The target is a phage related protein from Bartonella.

Target sequence: MFINHLKIIQYITDMSKQMNQMARQARSPLLALLLDMAAKEGQSIINSAEALGDDQNSTMTHNHQSVE

Starting antibody Fv, with heavy and light chains each numbered sequentially: VH: EVQLVESGGGLVKPGGSLRLSCAASGFTFSNFAMHWVRQTPEKRLEWVATIRPVGAATYFPDSVKGRFTISRDNAKNSLYLQMNSLRAEDTAVYYCARDLFDFSKLVPSDDDVWGQGTTVTVSS VL: DIVMTQTPLSLSVTPGQPASISCKSSQRVHFRGDVDNLNWYLQKPGQSPQLLIYYATERLSGVPDRFSGSGSGTDFTLKISRVEAEDVGVYYCMQEFRHPYTFGGGTKVEIK

Predicted starting complex, target first:
Amino acid sequence: MFINHLKIIQYITDMSKQMNQMARQARSPLLALLLDMAAKEGQSIINSAEALGDDQNSTMTHNHQSVE
Amino acid sequence: EVQLVESGGGLVKPGGSLRLSCAASGFTFSNFAMHWVRQTPEKRLEWVATIRPVGAATYFPDSVKGRFTISRDNAKNSLYLQMNSLRAEDTAVYYCARDLFDFSKLVPSDDDVWGQGTTVTVSS
Amino acid sequence: DIVMTQTPLSLSVTPGQPASISCKSSQRVHFRGDVDNLNWYLQKPGQSPQLLIYYATERLSGVPDRFSGSGSGTDFTLKISRVEAEDVGVYYCMQEFRHPYTFGGGTKVEIK
Repeated sequence: MFINHLKIIQYITDMSKQMNQMARQARSPLLALLLDMAAKEGQSIINSAEALGDDQNSTMTHNHQSVE
Repeated sequence: EVQLVESGGGLVKPGGSLRLSCAASGFTFSNFAMHWVRQTPEKRLEWVATIRPVGAATYFPDSVKGRFTISRDNAKNSLYLQMNSLRAEDTAVYYCARDLFDFSKLVPSDDDVWGQGTTVTVSS
Repeated sequence: DIVMTQTPLSLSVTPGQPASISCKSSQRVHFRGDVDNLNWYLQKPGQSPQLLIYYATERLSGVPDRFSGSGSGTDFTLKISRVEAEDVGVYYCMQEFRHPYTFGGGTKVEIK
């Protein structure tokens, strides 16, 4: 059985961003902060995985315009 | 039954616009990323756009970026491709396709789903 | 962009004989310790593309076991152990690793 870890992290990141907006609308600032931190960590994991996918010593700017 | 049906193709002059629609049925649309893929007259397959199931994240190749917009309406089970500033090289059969990954189960789905395609011809 | 190079461009195969199609990517299509994001599609005459193999080696449910995918990193192979008449069409590899997603140029398989 194969698990696509990056797709799962992307989904968690997307959901955390959406829930952050919901927490702000519910006037829950601590919950919003925690969800923002989760979204940033998820994005960091994705960015790190993409950096390892490039040639060694290359910048992240080569083929990543569509990821922004 | 699981189905994707494209519509909105036609003949348009260079510089014109078209809006393609893709109606989904038989599955939980909001659990899947969605794609547009086109096939040129030379039979090359080209990825055109992706939209993720959550949020507004969208992705395009440089050939269409800035001219094409992908959107979805999860309440209507519908996917859209707005094509502006059309060029002769945009002439193709346009397919909508469901991503294989089922986010409700966190694994690839057992089935692959493509529409039948809608033809876009950009010609003087 | 990741360039996907398929060989051969066409195959003419006697029914019941094997066929082999190569797909080479210009960069690896996996993150370290993760699956190869490499798909194989068949487009039969007059039809939409249909998925046969995902993650380089995994057959989609309902795809006959005469189809097998192998390889990793940048070198991938689709094999048909015994070609049948319904296997006629154009085969494409595709990477879903990095935007823009890209297809190979296709391999036409026909019966002689």

All structures and effects on binding described here are computed rather than measured.

## Variant 1

The prediction for heavy Tyr59Gly with light Phe31Leu/Arg98His gives the effect on binding as unfavorable. In the parent sequence, light Phe31 rests against target Leu6, Ala49, Glu50 and Gly53, while light Arg98 hydrogen-bonds to the backbone of target Glu50 and forms a salt bridge with target Asp54. Heavy Tyr59 has no consistent partner. The variant cannot be placed reliably, but losing both an aromatic face and a long cation is a plausible cost.

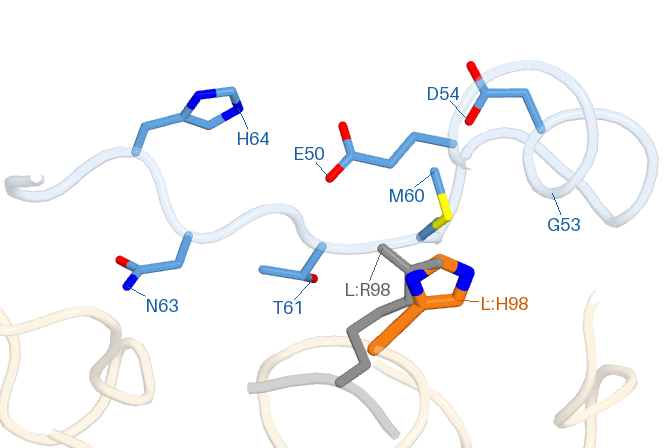
Light Arg98His near target Glu50, Gly53 and Asp54, with the old side chain gray, the new one orange and target residues blue. In every panel, a dashed line is a polar contact in that particular model; only those that persist from model to model count as bonds in the text.

## Variant 2

What heavy Arg52Tyr with light Glu58Trp/His99Met produces is weaker predicted binding. Heavy Arg52 ordinarily pairs with target Asp14, a salt bridge that tyrosine cannot form. Light Glu58 lies against target Phe2, where tryptophan may be too bulky, and light His99 makes no lasting contact. With no dependable model of the new complex, either explanation is tentative.

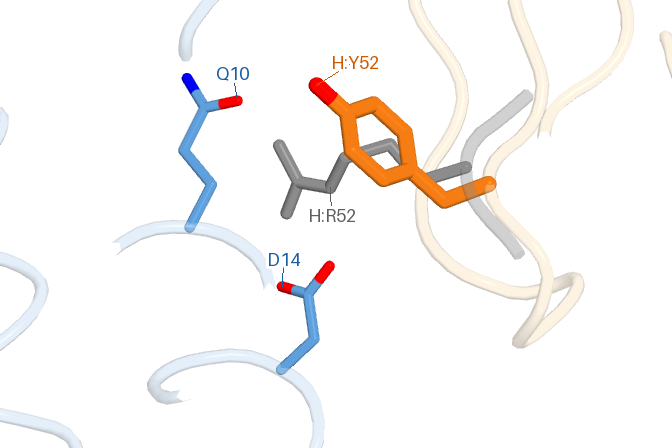
Heavy Arg52Tyr, overlaid on the parent pose, beside target Gln10 and Asp14.

## Variant 3

Given light Asp34Leu/Arg98His, the variant is expected to fall short of the parent sequence in binding the target. Light Asp34 only grazes target residues Ile3 to Leu6, whereas light Arg98 engages target Glu50 and Asp54. The new geometry is uncertain, but histidine, shorter and mostly neutral, may be a poor stand-in for arginine.

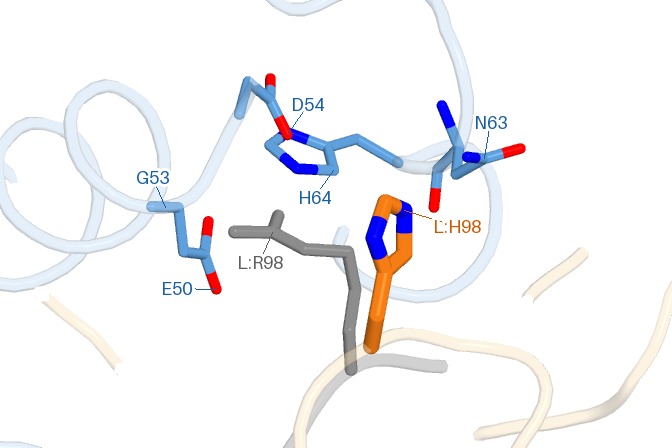
Light Arg98His, overlaid on the parent pose, near target Glu50, Gly53 and Asp54.

## Variant 4

Here heavy Phe103Val with light His30Gln is evaluated, and the result is predicted to bind more tightly than the parent sequence. Valine keeps phenylalanine's contact with target Tyr11, and neither residue at light position 30 engages the target steadily. The pose shifts: light Val35 gains target Asn4, and light Phe31 leaves target Glu50. The smaller side chain may let the surfaces settle together, although its contribution is not isolated. Both substitutions are carried forward.

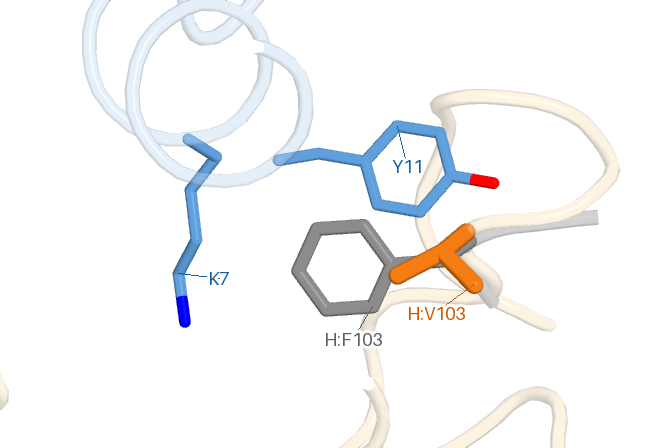
Heavy Phe103Val beside target Lys7 and Tyr11.

## Variant 5

For heavy Arg52Leu/Phe101Ala with light Glu58Tyr, the computed effect on binding is strongly unfavorable. In the new parent sequence, heavy Arg52 lies along target Gln10 and pairs with target Asp14, heavy Phe101 covers target Lys7, and light Glu58 meets target Phe2. No clear pose emerges, perhaps because a charge pair and the packing over lysine's hydrocarbon stem disappear together.

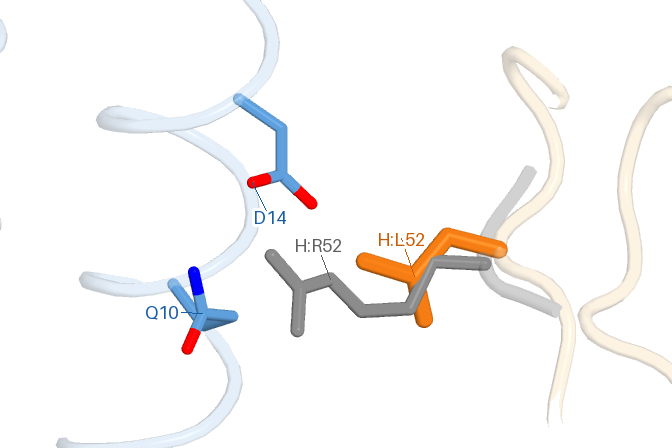
Heavy Arg52Leu, superposed on the parent pose, with target Gln10 and Asp14.

## Variant 6

What heavy Arg52Gly with light Asp34Gly/Arg98Gln yields is much weaker modelled binding. Light Asp34 in the parent sequence now hydrogen-bonds to the side chain of target His5 and the backbone of target His5 and Leu6. A carboxylate suits the exposed amides at the start of a helix, and glycine offers no equivalent. The arginines' salt bridges to target Asp14 and Asp54 are also forfeited, and the complex is poorly defined.

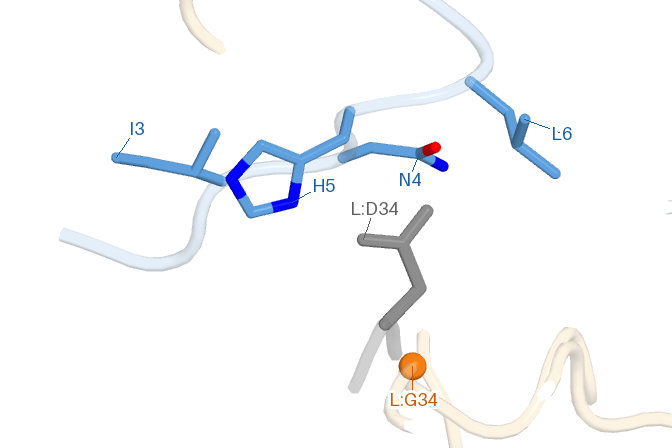
Light Asp34Gly, superposed on the parent pose, beside target Ile3, Asn4, His5 and Leu6.

## Variant 7

Given heavy Val54Pro with light Asp34Gly/Arg98Ile, binding is expected to fall far below that of the parent sequence. Heavy Val54 normally nestles among target Tyr11, Asp14, Met15 and Gln18 on one helical face. Proline may distort its loop, while the light substitutions remove the side chains that hold target His5 and Asp54. No trustworthy structure separates these effects.

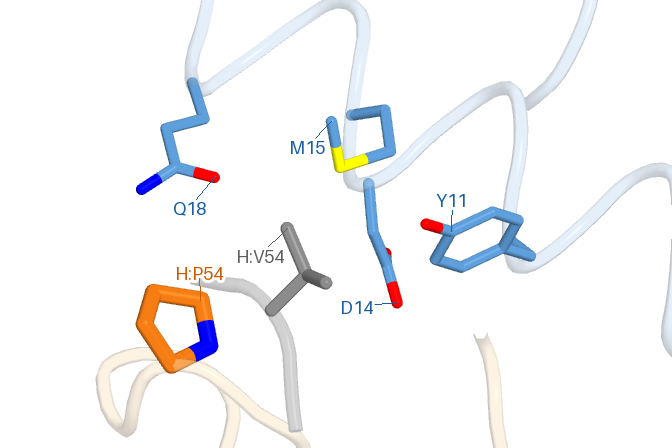
Heavy Val54Pro, overlaid on the parent pose, among target Tyr11, Asp14, Met15 and Gln18.

## Variant 8

It is heavy Arg52Gly/Val54Ala with light Val35Phe that is evaluated, and the result is a much looser predicted binder. The heavy substitutions remove the charged partner of target Asp14 and trim the neighboring hydrophobic contact. Light Val35 fits against target Phe2 and Asn4, which a phenyl ring might crowd, though the variant's placement is unresolved.

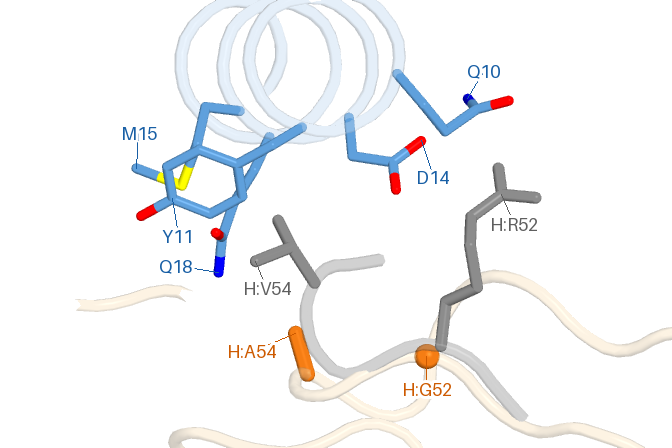
Heavy Arg52Gly/Val54Ala, overlaid on the parent pose, with target Gln10, Tyr11, Asp14 and Gln18.

## Variant 9

The prediction for heavy Arg52Gly/Val54Pro with light Asp34Gly is strongly unfavorable for binding. The substitutions alter the heavy CDR-H2 contacts around target Asp14 and remove the light CDR-L1 carboxylate at target His5 and Leu6. Disturbing separate anchors at once may explain why no convincing arrangement results.

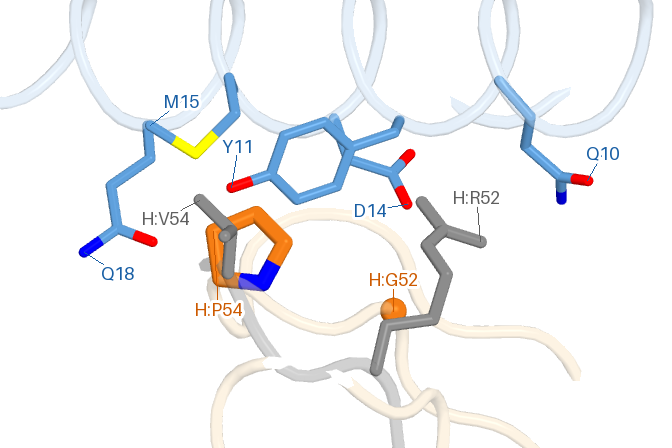
Heavy Arg52Gly/Val54Pro near target Gln10, Tyr11, Asp14, Met15 and Gln18.

## Variant 10

What heavy Arg52Leu with light Arg32Glu produces is far weaker computed binding. Leucine keeps bulk beside target Gln10 and Asp14 without a compensating charge. Light Arg32 only brushes target Leu52, but reversing its charge could be unwelcome near the acidic target loop. Both inferences rest on the parent structure, since the variant has no reliable one.

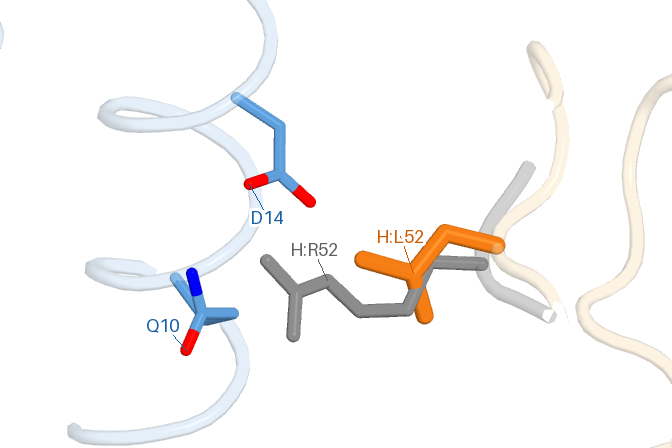
Heavy Arg52Leu, laid onto the parent pose, beside target Gln10 and Asp14.

## Variant 11

Given heavy Arg52Gly with light Glu58Asn/Arg98Gln, the variant is expected to far surpass the parent sequence in binding the target. Heavy Gly52 scarcely reaches target Asp14, but the pose shifts so that the heavy Val54 backbone hydrogen-bonds to that aspartate and heavy Pro53 presses against it and target Tyr11. Light Gln98 trades the salt bridge with target Asp54 for a hydrogen bond to the target Ala49 backbone. Light Asn58 loses steady contact with target Phe2, as do heavy Val54 with target Tyr11, heavy Leu106 with target Ile8, and light Asp34 with the target Leu6 backbone.

Glycine may give the heavy loop room to approach the helix. It is not sufficient, however: variant 6 shares both arginine replacements, differing only in having light Gly34 and Glu58. All three substitutions enter the parent sequence.

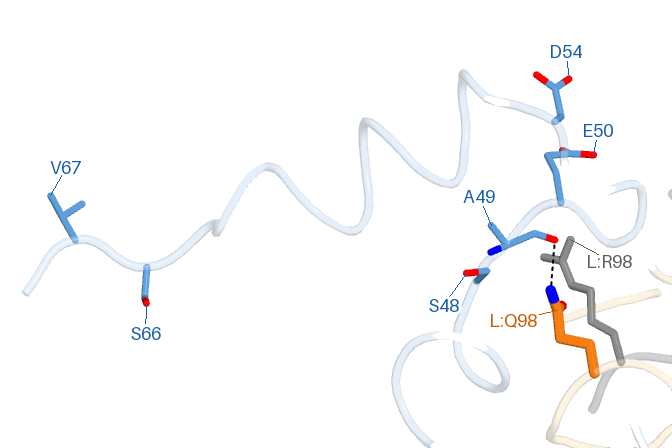
Light Arg98Gln near target Ser48, Ala49, Glu50 and Asp54.

## Variant 12

Here heavy Val54Pro/Ala57Ser with light Phe97Leu is evaluated, and the result is a looser predicted binder. Proline preserves packing with target Asp14, Met15 and Gln18 but has no amide hydrogen to donate to the aspartate. Heavy Ser57 keeps alanine's contacts and adds hydrogen bonds to target Asp14 and Lys17, apparently too little compensation. Light Leu97 only skims target Leu6, which phenylalanine covers. Heavy Pro53 also parts from target Asp14, and heavy Phe101 from target Ile8.

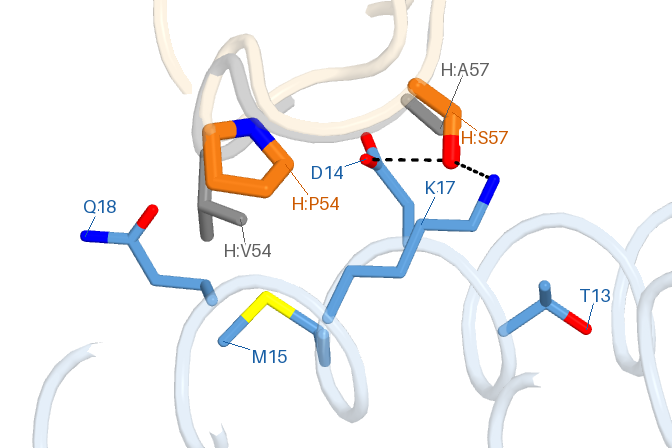
Heavy Val54Pro/Ala57Ser beside target Asp14, Met15, Lys17 and Gln18.

## Variant 13

For heavy Val103Pro with light Gln30Arg/Gln98Arg, the computed effect on binding is essentially null. Proline meets target Tyr11 as valine does, light position 30 stays unengaged, and light Arg98 keeps glutamine's hydrogen bond to the target Ala49 backbone. Heavy Ala56 gains contact with target Asp14 without evident benefit, and the parent sequence is retained.

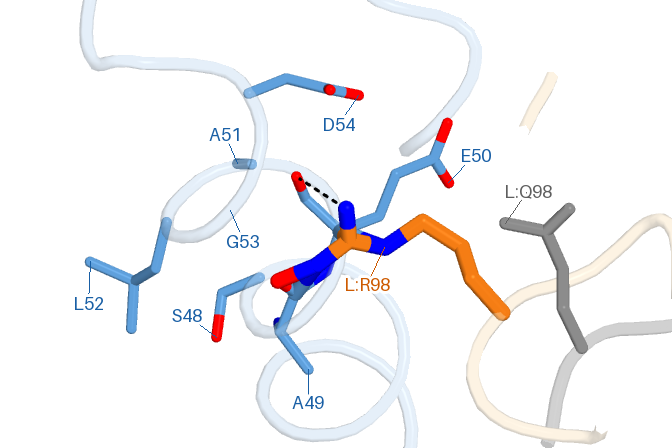
Light Gln98Arg alongside target residues Ser48 to Asp54.

## Variant 14

What heavy Ala57Asp with light Asp34Leu/His99Val yields is much weaker predicted binding. Heavy Ala57 touches target Asp14 and hydrogen-bonds to it through its backbone, so aspartate here would probably set like charges together. Light Leu34 cannot reproduce the carboxylate's bonds to target His5, while light His99 has only glancing contact with target Gln10 and Ile46 to lose. The variant's own contacts remain uncertain.

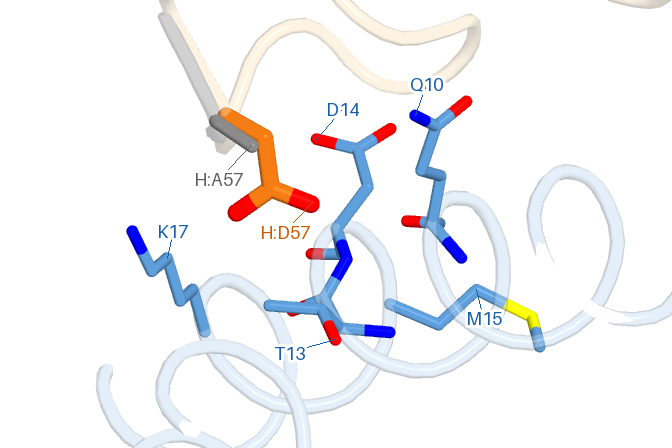
Heavy Ala57Asp, superposed on the parent pose, near target Thr13, Asp14 and Lys17.

## Variant 15

Given light Asp34Gly/Asn37Phe, binding is expected to fall far short of that of the parent sequence. Glycine releases target His5, and phenylalanine replaces a hydrogen bond to target Asn4 with packing against it and target Leu6. As the pose shifts, light Val35, Phe97 and Tyr101 lose their respective contacts with target Asn4, Leu6 and Gln10. Nonpolar bulk seems a poor exchange for directional hydrogen bonds here.

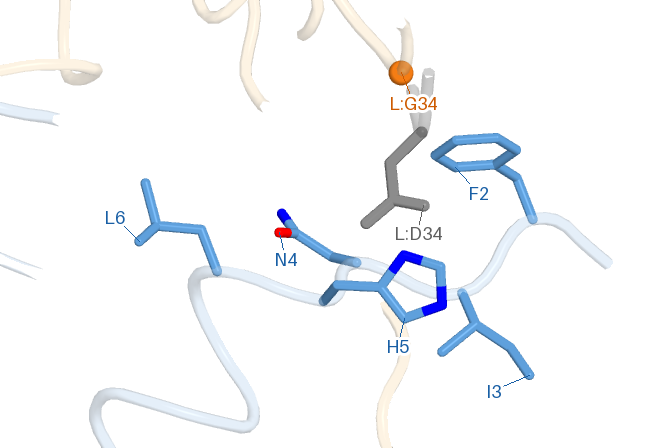
Light Asp34Gly beside target residues Phe2 to Leu6.

## Variant 16

It is heavy Ala57Arg with light Arg32Trp/Phe97Leu that is evaluated, and the result is modelled as a far looser binder. Arginine could complement target Asp14 in charge, but may not fit where alanine sits so closely. Tryptophan adds a rigid ring at a marginal contact with target Ile9 and Ile45, and leucine removes the ring against target Leu6. Without a settled pose, the cause stays open.

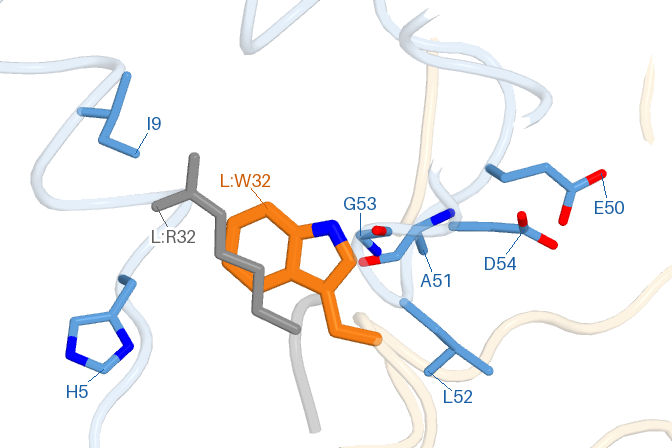
Light Arg32Trp, laid onto the parent pose, near target His5, Ile9 and Leu52.

## Variant 17

The prediction for heavy Pro53Ala with light Gly33Thr/Gln98Arg gives the effect on binding as favorable. Heavy Ala53 exchanges proline's packing against target Tyr11 and Asp14 for a backbone hydrogen bond to the aspartate. Light Thr33 comes just within reach of target Leu52, light Arg98 keeps the bond to target Ala49, and heavy Leu106 regains target Ile8. The freed amide is a plausible contributor, though it is not tested alone. All three substitutions are kept.

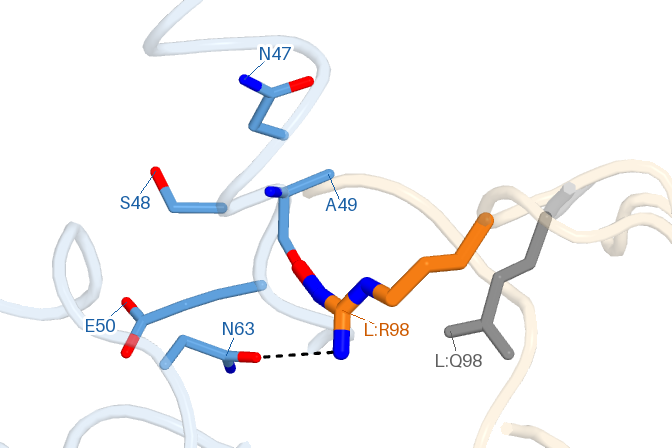
Light Gln98Arg near target Asn47, Ser48, Ala49 and Glu50.

## The resulting design

Variant 17 is the best overall, with far better predicted binding than the start and a confidently modelled interface. It carries heavy Arg52Gly/Pro53Ala/Phe103Val and light His30Gln/Gly33Thr/Glu58Asn.

Final sequence: VH: EVQLVESGGGLVKPGGSLRLSCAASGFTFSNFAMHWVRQTPEKRLEWVATIGAVGAATYFPDSVKGRFTISRDNAKNSLYLQMNSLRAEDTAVYYCARDLFDVSKLVPSDDDVWGQGTTVTVSS VL: DIVMTQTPLSLSVTPGQPASISCKSSQRVQFRTDVDNLNWYLQKPGQSPQLLIYYATNRLSGVPDRFSGSGSGTDFTLKISRVEAEDVGVYYCMQEFRHPYTFGGGTKVEIK

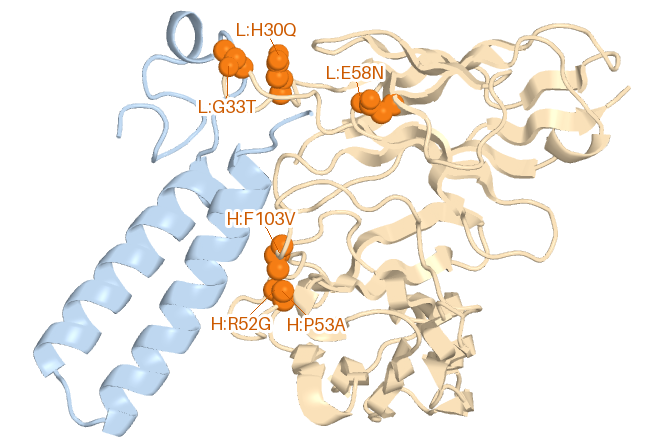
The whole final complex, with the target pale blue, the binder pale orange and side chains that differ from the start as orange spheres.

## What the target asks of a binder

At target Asp14, the predictions favor a cradle of backbone hydrogen bonds from heavy residues 53 to 57, with glycine at 52, alanine at 53 and 57, and valine at 54. Along the same helix, heavy Phe101, Val103 and Leu106 supply nonpolar surfaces for target Lys7, Ile8 and Tyr11, while heavy Asp99 and light Glu96 balance the lysine's charge.

In the light chain, they favor short polar side chains at Asp34 and Asn37, facing target His5 and Asn4, with Tyr55 also bonding to that asparagine. Aromatic light Phe31 and Phe97 span target Leu6 and Ala49. Light position 98 suits a long hydrogen-bond donor, either arginine or glutamine.

The predictions argue against replacing light Asp34 or heavy Val54, since every such variant fares worse. Other things to avoid are prolines that block the cradle's amides, charged residues at heavy 57, a ring at light 37 and smaller replacements for the contacting phenylalanines. Because the substitutions always come in combination, each preference remains an inference.